# Reading a minibinder interface, edit by edit

The target is a DUF4840 domain-containing protein from Alistipes: MKTFFGKSWMAVLLAGACCVMVACDDDDNGGGQTPPPTEPDITAVCGDYAGTMSVVEAAPAADGEEPAGTAIEAVVSEAEISFTDFPIRDLVVKVLGTEEGVDEIVAAIGQVDYRVPYTAVMSEDKATVAMTLAPEALKLTLPSGGEGDGEMSDIEIEVSITAEADAVYTLESGKLLFGLAATGVKVGGVDMEAFEPFSLAFDLLQK

The starting design is a 66-residue minibinder: SELMRVRREIREFRELFERYKGRFSANQVGTFYSLIKEAEKEKDLKEKKKLLYDAQILFRILMKRQ

Predicted complex (target, then binder):
Amino acid sequence: MKTFFGKSWMAVLLAGACCVMVACDDDDNGGGQTPPPTEPDITAVCGDYAGTMSVVEAAPAADGEEPAGTAIEAVVSEAEISFTDFPIRDLVVKVLGTEEGVDEIVAAIGQVDYRVPYTAVMSEDKATVAMTLAPEALKLTLPSGGEGDGEMSDIEIEVSITAEADAVYTLESGKLLFGLAATGVKVGGVDMEAFEPFSLAFDLLQK
Amino acid sequence: SELMRVRREIREFRELFERYKGRFSANQVGTFYSLIKEAEKEKDLKEKKKLLYDAQILFRILMKRQ
């Protein structure tokens, strides 16, 4: 089960990488004592992004159409990719195994911010930046509503997140492509054995 | 003793859950069994009570939203 899911995720990322293989900047540097020419560096990845996040299914689509995704915005700084109000509905559906009651649970959890630290390396041809991602666990708090003893804490839900491939930023287009895998869930510190891992695909465009 | 009371409450919660488990998805049933199993195994009384509390609150939340 888990190995099959991971294989589908890798296929999606490879297709995205093929779309970004083009364009070199020809920067024709003359000799002499003039100031050095400006060239792109890894800080080119920084800025505001908008695009889609999609749940990657185990069975790949054969028709070539892009699956519908959830609209998402991110801010990339020198150290991390940051999401404000990270969309959690599809994740909660996967955790609960049903869409019944999901919207009430999502509302009770409220706004979730999420950080993906990274390090970056410019490609040799300077067409892309490879970003090695170090995703944090996604932490959700489900309020008890004060209906218990009032001495007990809220229910903590922790989703283990990994990245199996570098994110790829293409300098010419400003496109940022990457995937994350949800590999496990803890509820109240207890591993959920029934959880089926899944992947999220991000297709972001620098504004 | 407080430990024996907590153990009794875990048994009572398991019985309650079994009566209603047909109203939960397979994932939710697995979640409750994992919480109950860990509460039964846990030797530290404070953590044992927390696991039971988490299961009870989650049950109330999910039953209310049915």
């Amino acid at each position: 089960m888990k190995t099959f899911f991971g294989k589908s995720w890798m296929a999606v990322l490879l297709a995205g990488a093929c779309c970004v293989m083009v364009a070199c900047d020809d920067d024709d540097n003359g000799g002499g004592q003039t100031p050095p020419p400006t060239e792109p560096d890894i800080t080119a990845v920084c800025g505001d992004y908008a695009g889609t996040m999609s749940v990657v299914e185990a069975a790949p689509a054969a028709d070539g159409e892009e699956p519908a995704g959830t609209a998402i915005e991110a801010v990339v700084s020198e150290a991390e990719i940051s999401f404000t109000d990270f969309p959690i509905r599809d994740l909660v559906v996967k955790v609960l195994g049903t869409e019944e009651g999901v919207d009430e649970i999502v509302a009770a959890i409220g706004q979730v911010d999420y950080r993906v630290p990274y390090t970056a390396v410019m490609s040799e041809d300077k067409a892309t930046v490879a970003m090695t991602l170090a995703p944090e666990a996604l932490k959700l708090t489900l309020p008890s509503g004060g209906e218990g003893d009032g001495e007990m804490s809220d229910i903590e839900i922790e989703v283990s997140i990994t990245a199996e491939a570098d994110a790829v930023y293409t300098l010419e287009s400003g496109k940022l492509l990457f995937g994350l895998a949800a590999t496990g869930v803890k509820v109240g510190g207890v591993d959920m054995e029934a959880f089926e891992p899944f992947s999220l695909a991000f297709d972001l465009l620098q504004k | 003793s407080e430990l024996m009371r907590v153990r009794r409450e875990i048994r009572e919660f398991r019985e309650l859950f079994e009566r209603y488990k047909g109203r939960f998805s397979a994932n939710q049933v697995g979640t409750f069994y994992s919480l109950i199993k860990e509460a039964e195994k846990e030797k530290d009384l404070k953590e044992k009570k927390k696991l039971l509390y988490d299961a009870q609150i989650l049950f109330r939340i999910l039953m209310k939203r049915q």

At the site, binder S25 and N27 meet the end of a target helix and the following loop, K94 to T98. The binder's second helix lies against target V187, V190 and M192. Its third runs past target M152, I155, S144 and L142 to reach E104 and I105.

All structures and binding outcomes here are computed, not measured. Each step edits the template, meaning the best design so far, and only an improvement is carried forward.

## K50Q

Binder K50, in the third helix, grazes target S153. Is binding stronger or weaker with K50Q?

Weaker, by prediction. The variant has no reliably modelled pose, so contacts cannot tell us why.

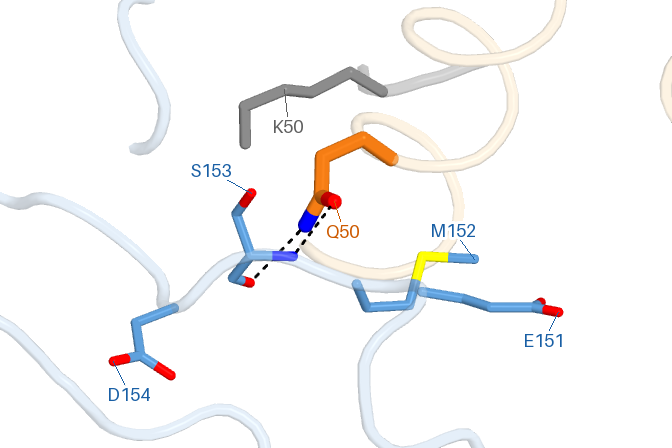
K50Q near target E151 to D154, with the old side chain gray, the new one orange and target residues blue. Here and below, any dashes link polar atoms that lie close in one sampled model; the text counts only contacts that most of the models share.

## Y53F

Binder Y53 rests against target M152. What does Y53F do to complex formation?

It is predicted to be strongly disfavoured, and no dependable pose emerges. Only the hydroxyl is removed, which suggests that the ring's polar tip matters, though its starting contacts don't show how.

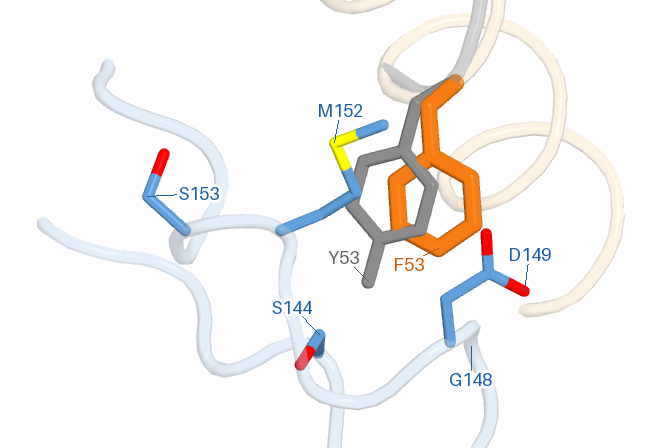
Y53F laid onto the template's pose, near target S144, M152 and S153.

## R65A

Binder R65, ending the third helix, lies against target E104 and I105 and forms a salt bridge with E104. How would you rate R65A?

Highly beneficial, most likely, and it enters the template. A65 only brushes target G101, E104 and I105. Perhaps accommodating a long, flexible arginine costs more than its salt bridge repays.

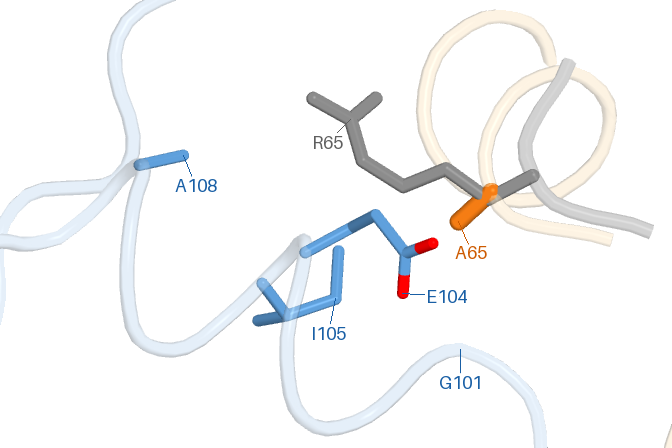
R65A beside target G101, E104 and I105.

## Q66K

The binder's last residue, Q66, just reaches target E100. What would you anticipate from Q66K?

Essentially no change in predicted binding. K66 forms a salt bridge with E100, but a charge pair at a mobile chain end may be worth little.

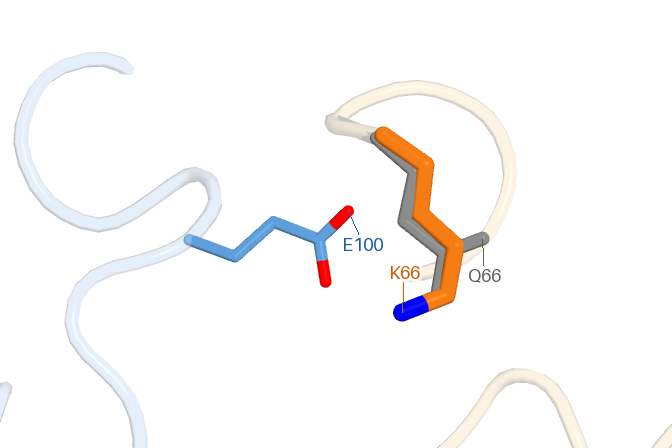
Q66K beside target E100.

## I57S

Binder I57, in the third helix, contacts target S144 and I155. Is I57S enhancing, neutral or detrimental for affinity?

Enhancing, as computed, so the template now carries I57S+R65A. Serine keeps the I155 contact alone. Isoleucine branches close to the backbone, and that shape may fit awkwardly here.

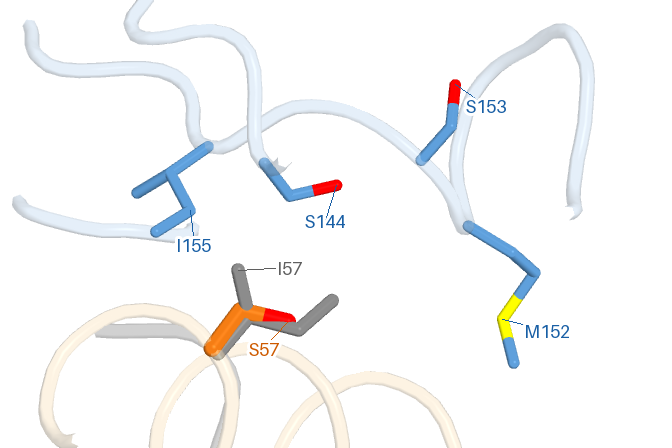
I57S near target S144 and I155.

## L35P

Binder L35, in the second helix, sits against target V187 and V190. Does the L35P variant bind less well than the template?

Yes, far less well in the prediction, and its placement is uncertain. Proline lacks a backbone amide hydrogen, so it probably disrupts the helix while also removing leucine's hydrophobic contact.

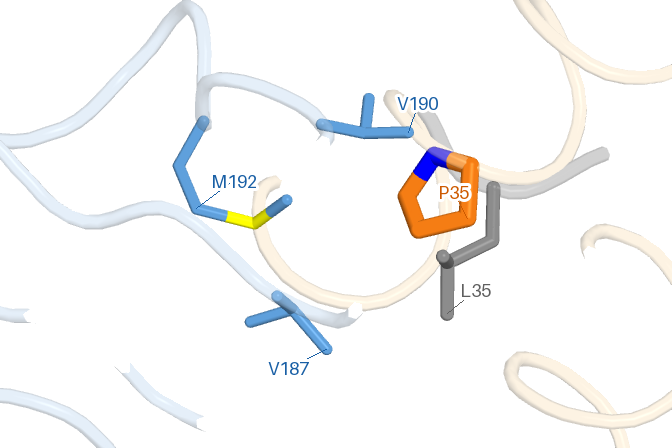
L35P facing target V187, V190 and M192.

## S57N

Binder S57 touches target I155. Which word suits binding after S57N, stronger or weaker?

Neither; it is predicted to be about equal. Asparagine touches target S144 instead, while binder L35 and Y53 lose target V187 and S153 respectively. These contacts seem exchangeable.

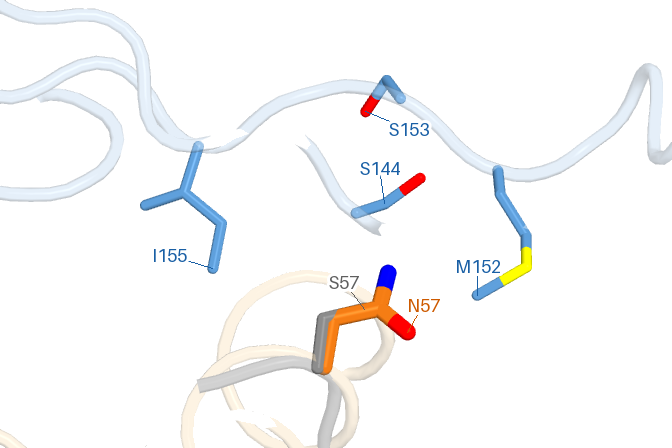
S57N near target S144, S153 and I155.

## E38I

Binder E38, in the second helix, leans on target V190. How does complex formation respond to E38I?

It is predicted to be disfavoured. I38 still meets V190, but binder L35 loses target V187, and binder Y53 shifts from target S153 to S144. Similar shifts are tolerated with S57N, so the contacts leave the decline unexplained.

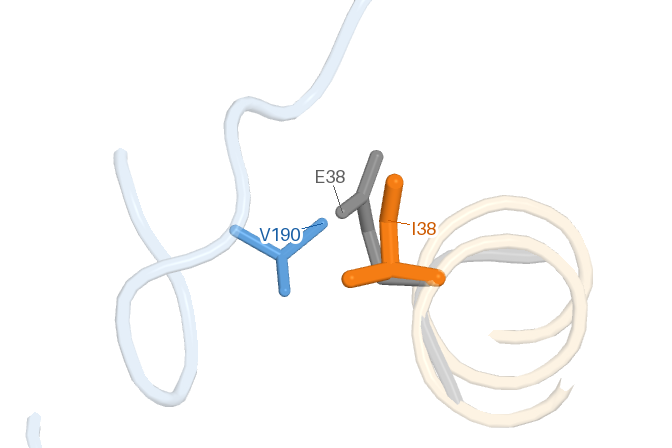
E38I beside target V190.

## K46R

Binder K46, early in the third helix, skims target E151. How does K46R rate as a modification?

Neutral, most likely. Arginine keeps the positive charge but finds no lasting partner, suggesting a position at the interface's fringe.

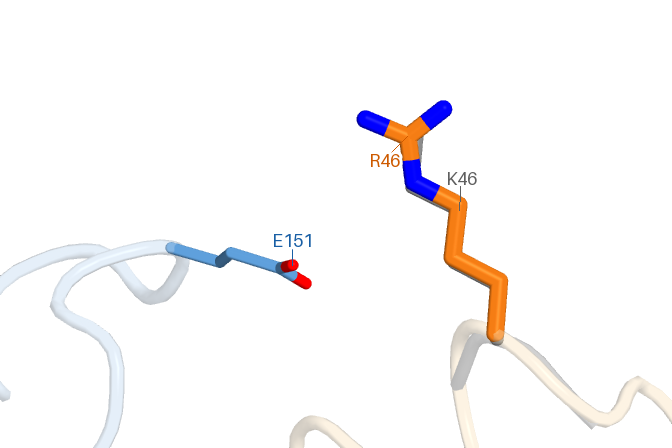
K46R near target E151.

## S57E

S57E puts a negative charge where the binder's serine meets target I155. What outcome do you expect?

Computed binding is essentially unchanged. Glutamate contacts target S144 and hydrogen-bonds to the backbone of target G146, while binder L35 loses target V187. The new bond may only repay the cost of taking water from a carboxylate.

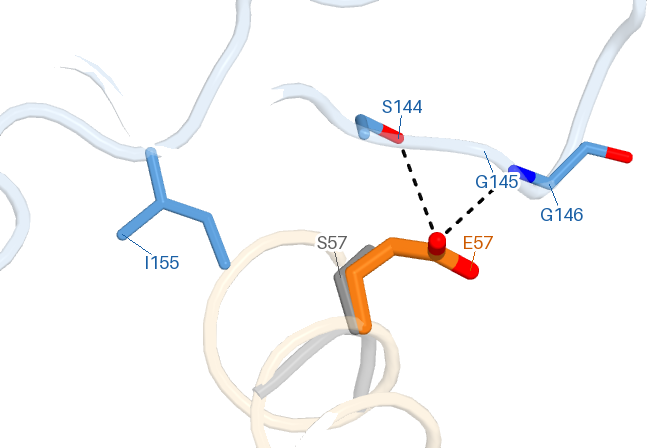
S57E near target S144, G146 and I155.

## D54Y

Binder D54, in the third helix, lightly touches target D154, I155 and G188. How would you classify the effect of D54Y on affinity?

Detrimental, by prediction. Tyrosine presses against I155 and G188; binder Y53 gains target S144, and binder L35 loses target V187. The ring may crowd the target loop at G188.

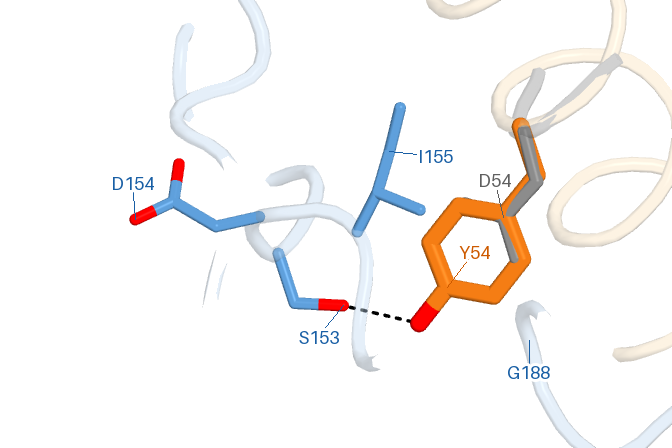
D54Y among target D154, I155 and G188.

## S57L

S57L gives the binder a larger, hydrophobic side chain where serine touches target I155. Does this variant bind less well?

No, it is predicted to bind about as well. Leucine reaches target S144, M152 and I155. Binder L35 and Y53 lose target V187 and S153, and binder R60 loses its hydrogen bond to the S144 backbone. Since leucine is tolerated, isoleucine's drawback is probably shape rather than size.

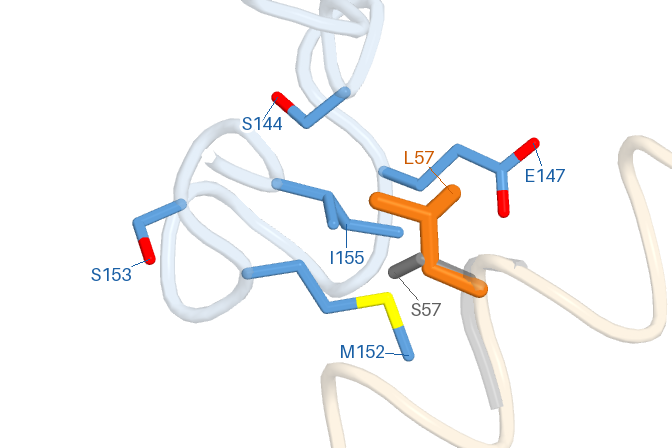
S57L among target S144, M152 and I155.

## Q28E

Binder Q28, in the second helix, brushes target L96 and T98. Does Q28E make binding stronger or weaker?

Neither, as modelled. E28 settles against L96, and binder A65 against target G101, but these contacts apparently add little.

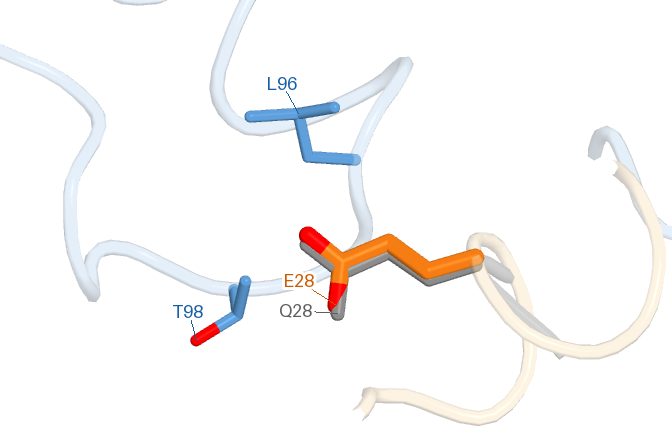
Q28E near target L96 and T98.

## S25A

Binder S25, in a loop, hydrogen-bonds to the backbone of target L96 and rests on target T98. What do you predict for complex formation with S25A?

It is computed to be strongly disfavoured. Alanine keeps the T98 contact but cannot make the bond. Binder N27 also loses its L96 contact and its hydrogen bond to the backbone of target V95. The serine hydroxyl probably positions this whole corner.

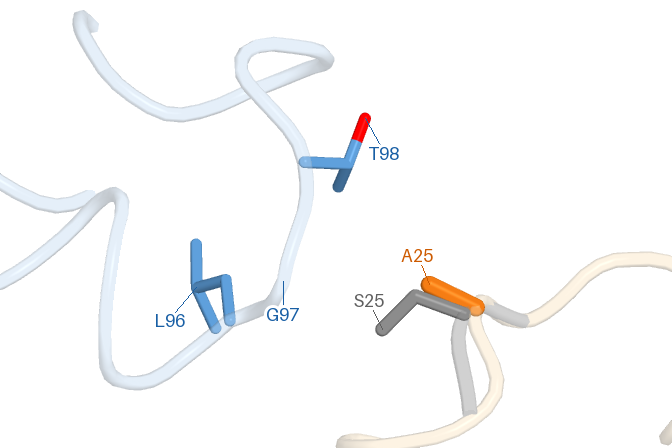
S25A beside target L96, G97 and T98.

## K46L

K46L removes the charge from a binder lysine that only just reaches target E151. Beneficial, harmful or neutral?

Most likely neutral. Leucine makes no persistent target contact, and binder L35 loses target V187. The charge here appears dispensable.

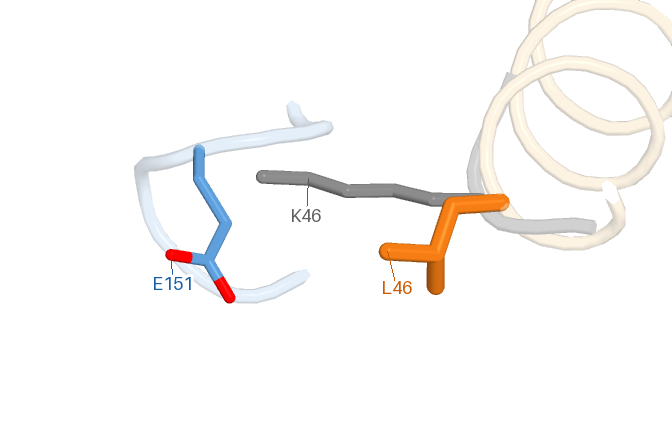
K46L near target E151.

## D54H

Binder D54 still grazes target D154, I155 and G188. If you try D54H, what happens to binding?

Essentially no change is predicted. Histidine hydrogen-bonds to the D154 backbone and lies against I155, while binder S57 loses I155 and binder L35 loses target V187. Gains and losses plausibly cancel.

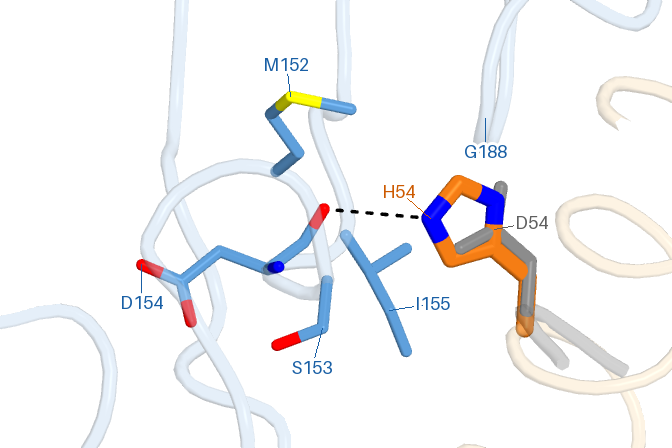
D54H among target D154, I155 and G188.

## K50Q on I57S+R65A

In the current template, binder K50 skims target E151, M152 and D154. Is K50Q enhancing, neutral or detrimental here?

Enhancing for predicted affinity, and it joins the template. Glutamine nestles against target M152 and S153 and hydrogen-bonds to the S153 backbone. Binder Y53 leaves S153, and both it and binder S57 gain target S144. The same edit fares worse on the starting design, so I57S, R65A or both may allow a fit that glutamine can use.

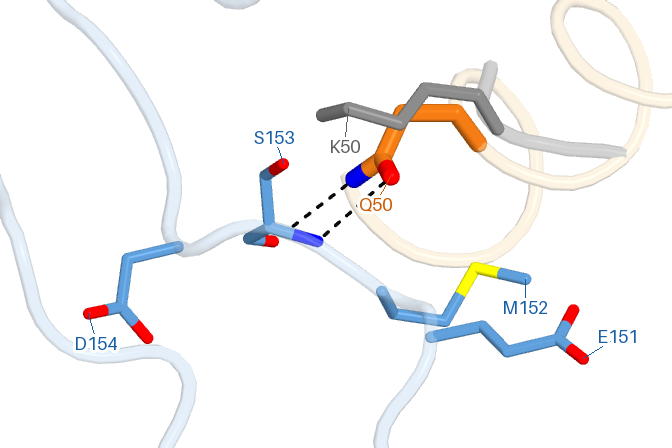
K50Q beside target E151, M152, S153 and D154.

## D54E

Binder D54 now rests against target I155, and D54E lengthens it by one carbon. Does the variant bind less well than the template?

Yes, less well, as computed. Glutamate trades I155 for target G188, although binder Y53 gains a hydrogen bond to target S144. Tyrosine also presses on G188 and the tolerated histidine does not, so crowding there is a plausible cause.

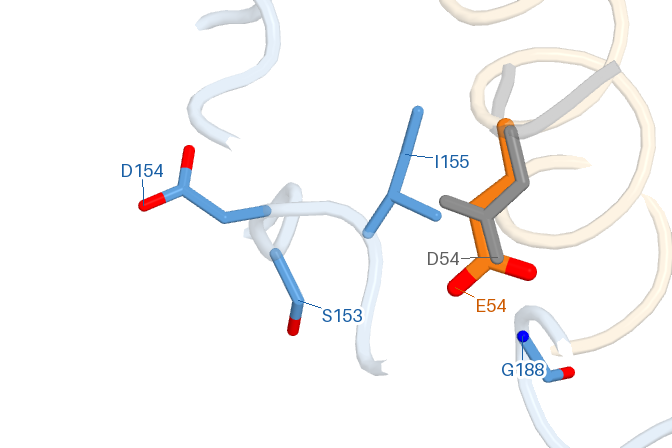
D54E near target I155 and G188.

## K50Q+I57S+R65A and what the target wants

The best design overall carries K50Q+I57S+R65A and is predicted to bind far better than the start, with a confidently modelled interface: SELMRVRREIREFRELFERYKGRFSANQVGTFYSLIKEAEKEKDLKEKKQLLYDAQSLFRILMKAQ

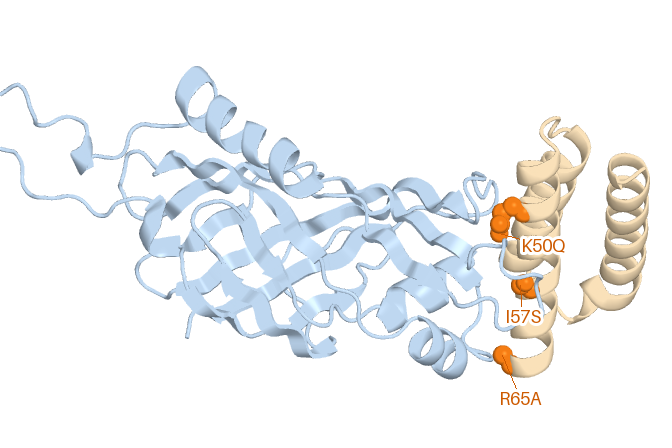
The final complex, with the target pale blue, the binder pale orange and the side chains of K50Q+I57S+R65A as orange spheres.

The predictions favour a hydrophobic centre flanked by hydrogen bonds to the target's backbone. Binder T31 and L35 cover the target patch of V187, V190 and M192, while binder L58 and I61 cover target I155 and L142; of these, only L35 is tested. On one flank, the polar side chains of binder S25 and N27 engage the backbone of target K94 to L96. On the other, binder Q50 bonds to target S153, helping once I57S+R65A is present, and binder Y53 lies against target S144 and M152.

Along the binder, the predictions also favour small alanine over arginine at 65, glutamate over isoleucine at 38, and aspartate or histidine at 54. Position 57 accepts serine, asparagine, glutamate or leucine, and the edits tried at 28, 46 and 66 matter little.

They argue most strongly against removing the hydroxyl at 25 or 53 and against proline at 35, and also against isoleucine at 57 and tyrosine or glutamate at 54. An added contact, even a salt bridge, does not by itself promise better predicted binding.